# Mutating a nanobody against a glycerophosphodiester phosphodiesterase

The target is a glycerophosphodiester phosphodiesterase from Sphingomonadaceae.

Target sequence: MGPLGGGRSQRLIDIIGKSAYLQRAPFAIQSFEVANLRALRGRIGAYPNIQLAQLIGDPAQMPADVQAAGNKRFYRDMLTPAGLSEIASYADYLAPHVRMIIPVDEDQRLTKPTGLVDAAHAAGLLVSIWTFRPENQFLAADFRSDKGVSARNEEGSIAEMQRYLATGVDAIFTDDPALGRRAIS

Starting nanobody, numbered sequentially along the chain: QVQLQESGGGSVQAGGSLKLSCAASGRTFRFPTIGWFRQAPGQDREFVATIRFSGRAYYADSVKGRFTISRDNAKNTGYLQMNSLKPEDTAVYYCAASTSATAINEDEFGYWGQGTQVTVSS

Modelled complex:
């Protein structure tokens, strides 16, 4: 059993090759693993409608395929200039968690942006961030209401999304598309 | 508001070369996708080439191997190198830009230049 992704990538390519819709409609393929995205890039050259996104997990962890191959390359190593350049050779998007763009302090308030957006752009990567949800427990403390952890704060969620958009991210992923549309309008 | 301006058009004999440039106003604007389209007299505007932010490029079959699209992200500028030109390449060439990372169809491009004439004589 070699590196993961080869068999799964070929099955996906076979399905795409049999569907007129999937060959024309824009869509994204995302993965926390590396090898499957590399294999897909080599095979989707005939399908310009498909974008690839490298999801970035916990900086202290490794992609599962990298670990299984016996390599020692952590997600944080992928975020160096050389690491970002490597991702750009096969992906269109870097897809980090929101707190990698603007971290929170010990009181869960937003701090200064990390500069990752600028670094990704310099490497030729667009940036998509995840995941916005409107319930207070998912908001930075700056944007919470006093209505309890499960309560929605739509105005706060929009304001937090706008703070992230101001860093220059190219897309946001949200569980509430209506609020996302309001934030970008 | 973002404005696009083409340059580099003109007249050449068949077999010749031209390089088109597309500059955007407002250096703070970033285009995920830059594209080139062309329109010959009496015909619909047609796709020529598109380039993603990463530099990955796609071409119409009629220009593949002869045209090269490129971009300079720091200057927010796109280019179209046109070699081995044929009379059939005669058209107004339009630079276009999109906020979509994978734009290829004309209706996905929200920003357009005024066009530059390219004439290839036999």
């Amino acid at each position: 059993m070699g590196p993961l992704g080869g068999g799964r990538s070929q099955r996906l390519i076979d399905i795409i090759g049999k569907s007129a819709y999937l060959q024309r409609a824009p869509f994204a393929i995302q993965s926390f693993e590396v090898a499957n995205l590399r294999a897909l890039r080599g095979r989707i050259g005939a399908y310009p409608n498909i974008q690839l996104a490298q999801l970035i997990g916990d900086p202290a962890q490794m992609p599962a395929d990298v670990q299984a191959a016996g390599n020692k390359r952590f997600y944080r190593d992928m975020l160096t200039p050389a690491g970002l350049s490597e991702i750009a050779s096969y992906a269109d998007y870097l897809a980090p968690h929101v707190r990698m763009i603007i971290p929170v302090d010990e009181d869960q308030r937003l701090t200064k942006p990390t500069g990752l957006v600028d670094a990704a752009h310099a490497a030729g990567l667009l940036v998509s961030i995840w995941t916005f949800r409107p319930e207070n427990q998912f908001l930075a403390a700056d944007f919470r209401s006093d209505k309890g952890v499960s309560a929605r704060n739509e105005e706060g969620s929009i304001a937090e999304m706008q703070r992230y958009l101001a860093t220059g991210v190219d897309a946001i992923f949200t569980d509430d598309p209506a609020l996302g549309r309001r934030a970008i309008s | 508001q973002v404005q696009l301006q083409e340059s580099g058009g003109g007249s050449v004999q068949a077999g010749g070369s031209l390089k088109l440039s597309c500059a955007a106003s407002g250096r703070t604007f970033r285009f995920p996708t830059i594209g080139w389209f062309r329109q010959a007299p009496g015909q619909d505007r047609e796709f020529v080439a598109t380039i993603r932010f990463s530099g990955r490029a796609y071409y119409a079959d009629s220009v593949k191997g002869r045209f090269t699209i490129s971009r300079d992200n720091a200057k927010n500028t796109g280019y179209l190198q046109m070699n081995s030109l044929k009379p059939e390449d005669t058209a107004v060439y339009y630079c276009a830009a999109s906020t979509s990372a994978t734009a290829i169809n004309e209706d996905e491009f929200g920003y357009w230049g005024q066009g530059t004439q390219v004439t290839v004589s036999s």

Every structure and binding effect described here is computed rather than measured.

## Step 1: arginine 30 to histidine, serine 54 to arginine

The binder's Arg30, in CDR1, touches target His121, hydrogen-bonds to the Gly168 backbone and forms a salt bridge with Asp170. Its Ser54, in CDR2, grazes target Ala88, Ala91, Asp92 and Gly124.

Relative to the starting design, predicted binding deteriorates sharply, and no reliable complex emerges. A lost salt bridge or crowding at position 54 could be responsible.

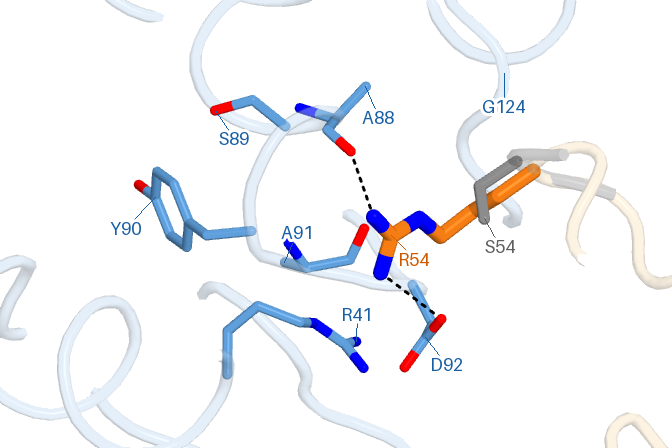
Serine 54 to arginine, with the old side chain gray, the new one orange and target residues, including Asp92 and Gly124, blue. Each close-up shows one of several predicted models, with close polar atoms joined by dashes; the text follows the consensus of the predictions, so the two can differ.

## Step 2: arginine 52 to lysine, asparagine 105 to glutamine

In CDR2, Arg52 hydrogen-bonds to the target backbone at Pro48 and Ile50 and pairs with Asp92, close to the target's positive Arg41. Asn105, in CDR3, makes no lasting contact.

Predicted affinity turns out higher, and this becomes the running best. Lys52 rests against target Pro48, Gln105 brushes target Arg24, and binder Arg56 now pairs with target Asp92. Less repulsion from Arg41 may help, though neither mutation is tested alone.

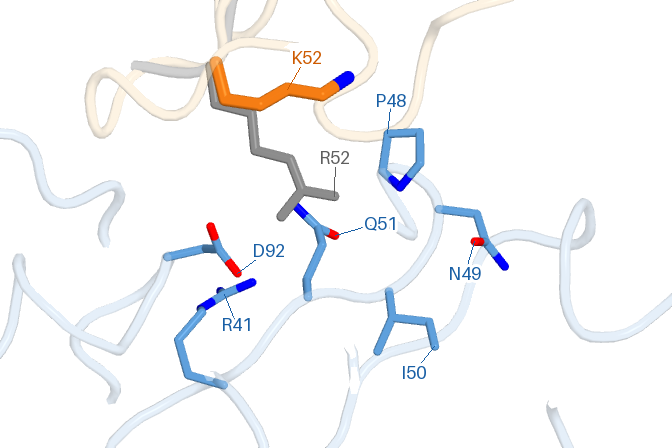
Arginine 52 to lysine, with target Arg41, Pro48, Ile50 and Asp92.

## Step 3: tyrosine 58 to phenylalanine

Tyr58, in CDR2, lies against target Pro48. Assuming the binder acquires phenylalanine here, the complex is expected to be about as stable as before, so tyrosine stays. The ring still meets Pro48, suggesting that the hydroxyl adds little.

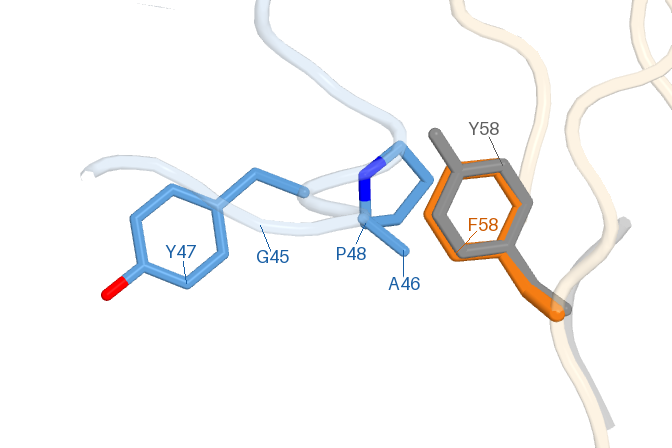
Tyrosine 58 to phenylalanine, with target Gly45 through Pro48.

## Step 4: arginine 56 to isoleucine, tyrosine 58 to asparagine

Besides pairing with target Asp92, Arg56 in CDR2 hydrogen-bonds to the Ala91 backbone and leans on Arg41 despite their like charges. Binder Tyr58 covers target Pro48.

This variant is dropped: it is predicted to bind far worse. It has no dependable placement, plausibly because both a charge and a ring are gone.

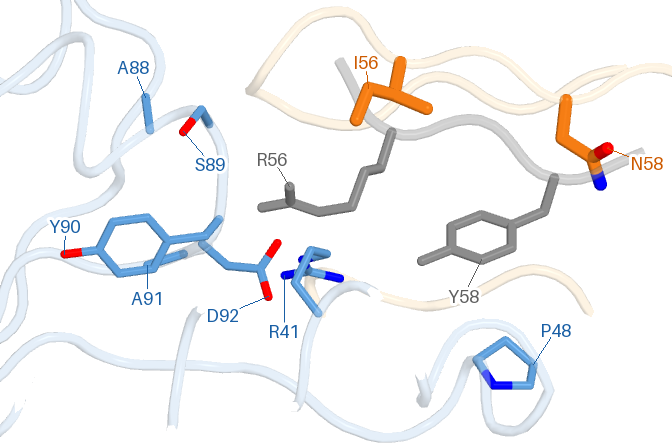
Arginine 56 to isoleucine and tyrosine 58 to asparagine, with target Arg41, Pro48 and Asp92.

## Step 5: serine 54 to proline, arginine 56 to phenylalanine

The binder's Ser54 skims target Ala91 and Asp92, where its Arg56 makes polar bonds. In this variant, the binder's modelled hold is much weaker, and its position is uncertain. Phenylalanine cannot replace those bonds, and proline may also distort the loop.

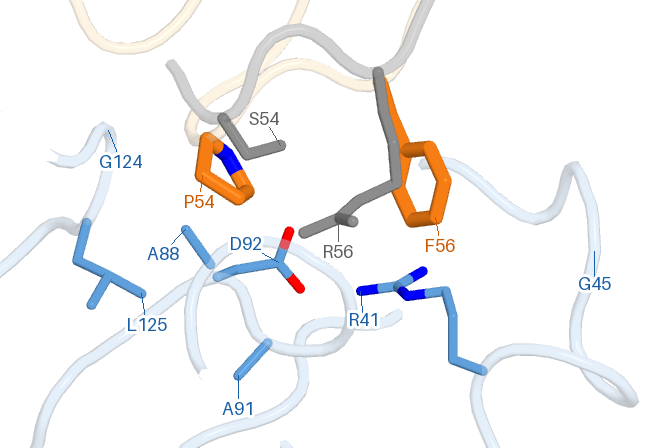
Serine 54 to proline and arginine 56 to phenylalanine, laid onto the earlier design's pose beside target Arg41, Ala91 and Asp92.

## Step 6: phenylalanine 53 to valine

Phe53, in CDR2, nestles against target His121, Gly124, Leu125 and Leu126. With valine, the nanobody is predicted to bind far more loosely, and no trustworthy arrangement appears. Valine is hydrophobic too, but probably too short to span this patch.

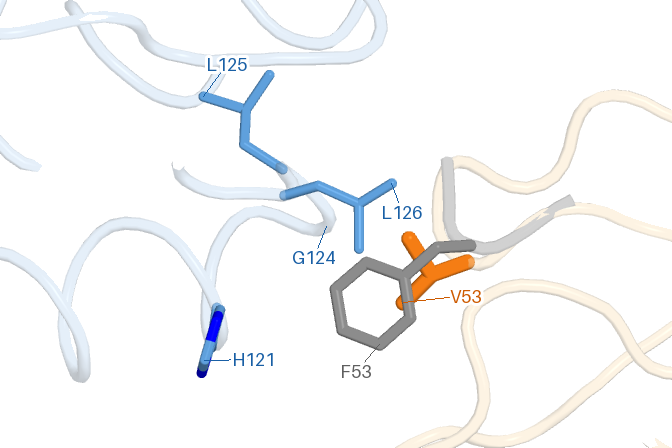
Phenylalanine 53 to valine, with target His121, Gly124, Leu125 and Leu126.

## Step 7: arginine 56 to methionine

Binder Arg56, the partner of target Ala91 and Asp92, now changes alone. Relative to the running best, computed binding deteriorates greatly, leaving no well-defined complex. Methionine is long and flexible but uncharged, so arginine's polar tip appears to be what matters.

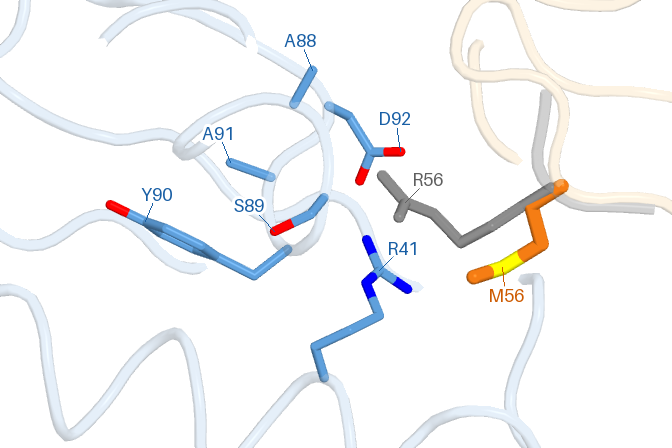
Arginine 56 to methionine, with target Arg41, Ala91 and Asp92.

## Step 8: tyrosine 58 to tryptophan

The binder's Tyr58 contacts target Pro48. Predicted affinity following this mutation turns out higher, and tryptophan is carried forward.

Trp58 keeps that contact and hydrogen-bonds to the target's Gly45 backbone, while the backbone of binder Ala101 gains a bond to target Gln51. The indole probably helps by combining a broad ring with a well-placed hydrogen-bond donor.

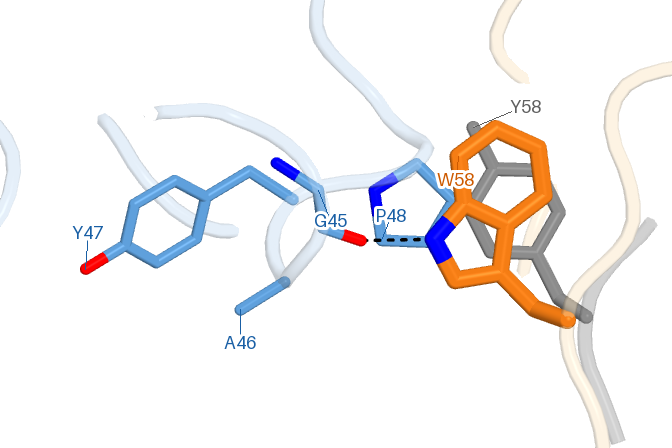
Tyrosine 58 to tryptophan, with target Gly45 through Pro48.

## Step 9: alanine 101 to phenylalanine, threonine 102 to alanine

In CDR3, Ala101 touches target Gln51 and Tyr93, and Thr102 meets target Pro26, Asn49 and Gln51. With both mutations, the complex is expected to be more stable, giving a new running best.

Phe101 spreads across target Asn49, Ile50, Gln51, Asp92 and Tyr93, though the backbone bond to Gln51 is lost. Ala102 retains target Pro26 and Asn49, and binder Lys52 gains a hydrogen bond to the target's Pro48 backbone. The ring may fill unused space while its smaller neighbour makes room, but their contributions cannot be separated.

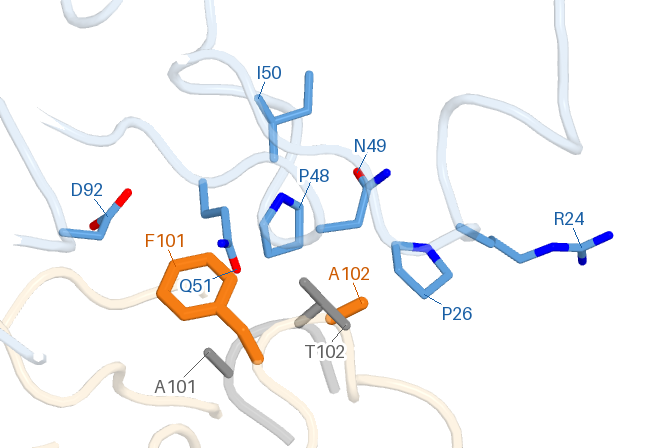
Alanine 101 to phenylalanine and threonine 102 to alanine, with target Pro26, Asn49, Gln51 and Asp92.

## Step 10: arginine 56 to lysine, glutamine 105 to glutamate

Binder Arg56 now bonds to the target backbone at Ala88 and Ala91 as well as to Asp92. Binder Gln105 lightly contacts target Arg24.

The variant is discarded, with far worse predicted binding and no reliable placement. Lysine keeps the charge but probably cannot reproduce arginine's fan of hydrogen bonds. The glutamate may also contribute.

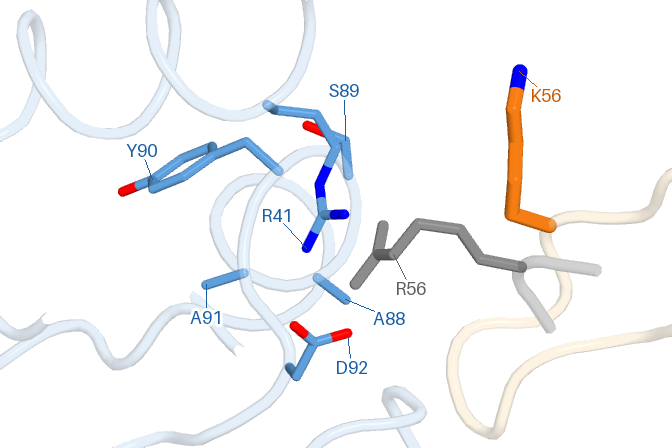
Arginine 56 to lysine, with target Ala88, Ala91 and Asp92.

## Step 11: serine 54 to glycine

The binder's Ser54 only grazes target Ala91, Asp92 and Gly124. In the glycine variant, the modelled hold is stronger, and the mutation is kept.

Gly54 merely brushes Gly124, so its own contacts do not explain the gain. Glycine may let the loop settle, since binder Arg56 now also reaches the target's Ser89 backbone.

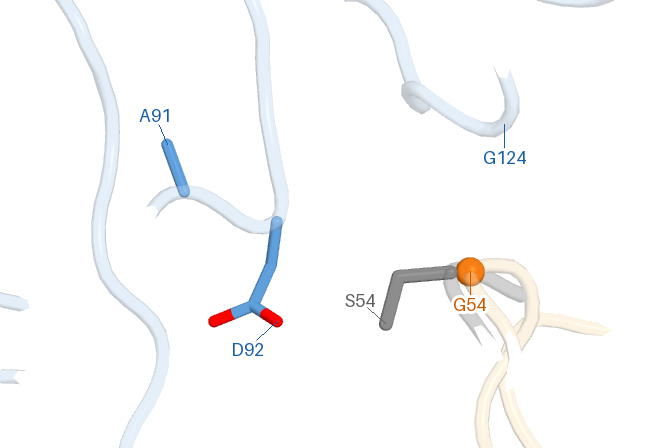
Serine 54 to glycine, with target Ala91, Asp92 and Gly124.

## Step 12: lysine 52 to arginine, arginine 56 to aspartate

The binder's Lys52 bonds to target Pro48, and its Arg56 to target Ala88, Ser89, Ala91 and Asp92. With these mutations, the nanobody is predicted to bind much more loosely and cannot be placed with confidence. Aspartate likely repels Asp92, and restoring Arg52 does not compensate.

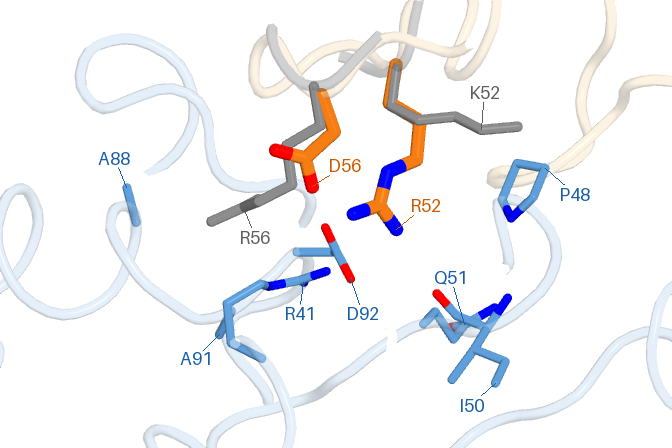
Lysine 52 to arginine and arginine 56 to aspartate, laid onto the earlier design's pose beside target Arg41, Pro48 and Asp92.

## Step 13: alanine 102 to valine

Binder Ala102 sits against target Pro26 and Asn49. Relative to the running best, predicted binding deteriorates severely. Valine touches the same residues, but binder Trp58 loses a contact with target Tyr47. A branched side chain beside Phe101 may nudge the binder out of place.

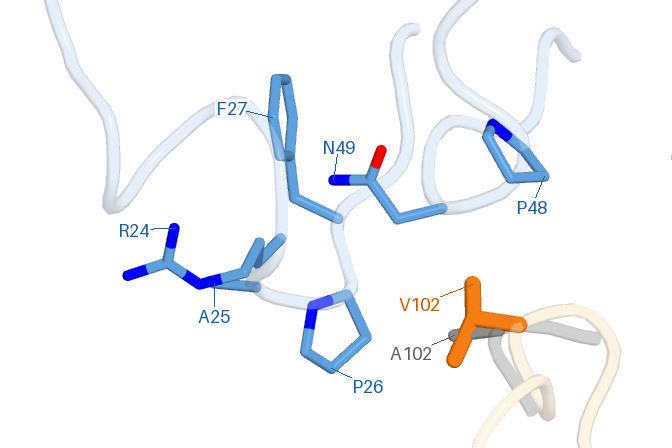
Alanine 102 to valine, with target Pro26, Pro48 and Asn49.

## Step 14: phenylalanine 101 to arginine

Binder Phe101 covers target Ile50, Gln51, Asp92 and Tyr93. Computed affinity following the mutation turns out far lower.

Arg101 hydrogen-bonds to Tyr93 and, through its backbone, to Gln51, but gives up Ile50 and Asp92. Binder Lys52 also loses its bond to target Pro48. New polar bonds apparently cannot replace the ring's fit.

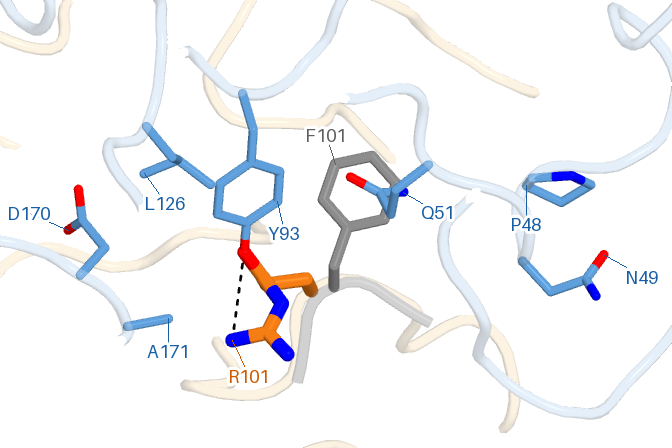
Phenylalanine 101 to arginine, with target Pro48, Gln51 and Tyr93.

## Step 15: arginine 30 to proline, phenylalanine 101 to tryptophan

The binder's Arg30 engages target His121, Gly168 and Asp170, while its Phe101 occupies the patch around target Gln51 and Tyr93. Assuming both change, the complex is expected to be far less stable. No convincing structure results: proline removes a salt bridge and tryptophan may be too large, so either could be the cause.

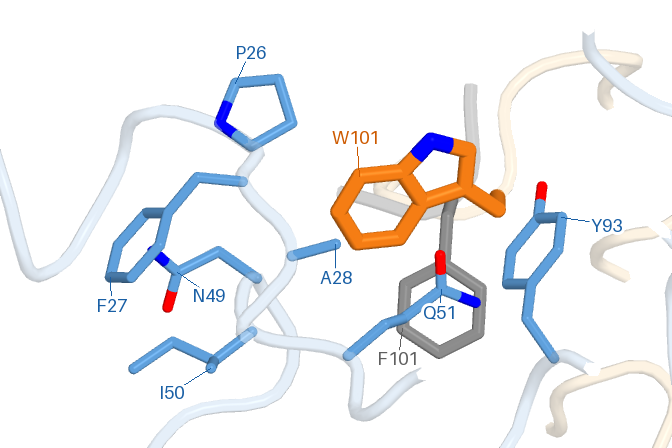
Phenylalanine 101 to tryptophan, with target Ile50, Gln51 and Tyr93.

## Step 16: proline 32 to valine

Pro32, in CDR1, rests on target Leu126. The valine variant is dropped, as it is predicted to bind worse. Leu126 stays in contact, but binder Ala102 and Gln105 lose touch with target Asn49 and Arg24, respectively. Proline's rigidity may help position the loops.

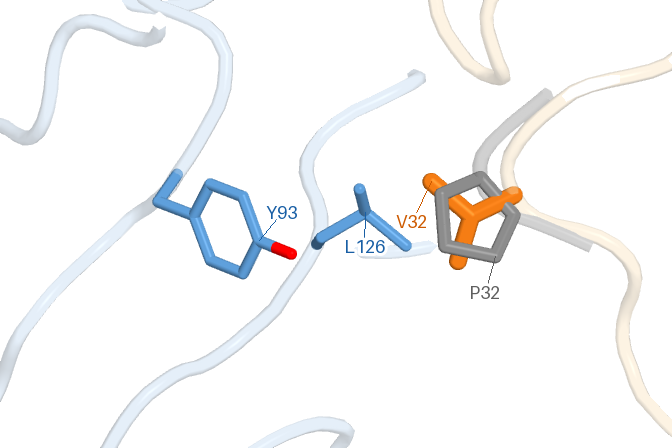
Proline 32 to valine, with target Tyr93 and Leu126.

## The resulting design and what the target wants

The best design comes from step 11, with far better predicted binding than the start and a confidently modelled interface. It carries Lys52, Gly54, Trp58, Phe101, Ala102 and Gln105.

Final sequence: QVQLQESGGGSVQAGGSLKLSCAASGRTFRFPTIGWFRQAPGQDREFVATIKFGGRAWYADSVKGRFTISRDNAKNTGYLQMNSLKPEDTAVYYCAASTSFAAIQEDEFGYWGQGTQVTVSS

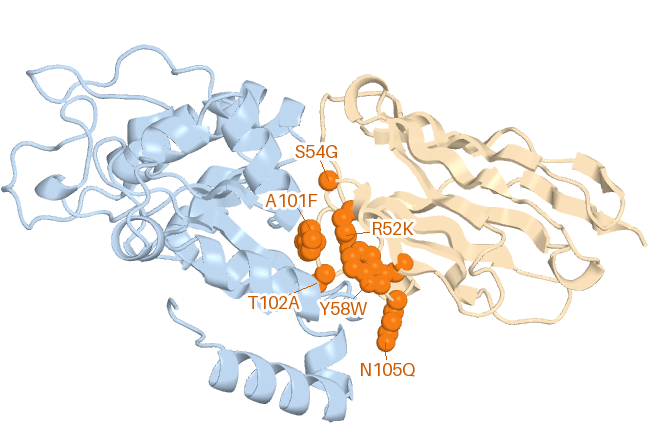
The final complex, with the target pale blue, the binder pale orange and side chains that differ from the start as orange spheres.

The predictions favor aromatic anchors on the binder: Phe53 on the target patch around Leu125, Trp58 against target Tyr47 and Pro48, and Phe101 beside target Gln51 and Tyr93. They strongly favor arginine at binder position 56, bonding to target Asp92 and the nearby backbone. Binder Arg30, facing target Asp170, also seems worth keeping, although it is never changed alone. Likewise, the binder's Lys52 and Gln105 are supported only as a pair.

Around these anchors, the predictions favor small binder residues, Gly54 and Ala102, and a rigid Pro32. They argue against replacing Arg56, shrinking Phe53, trading Phe101 for arginine or adding branched bulk at position 102.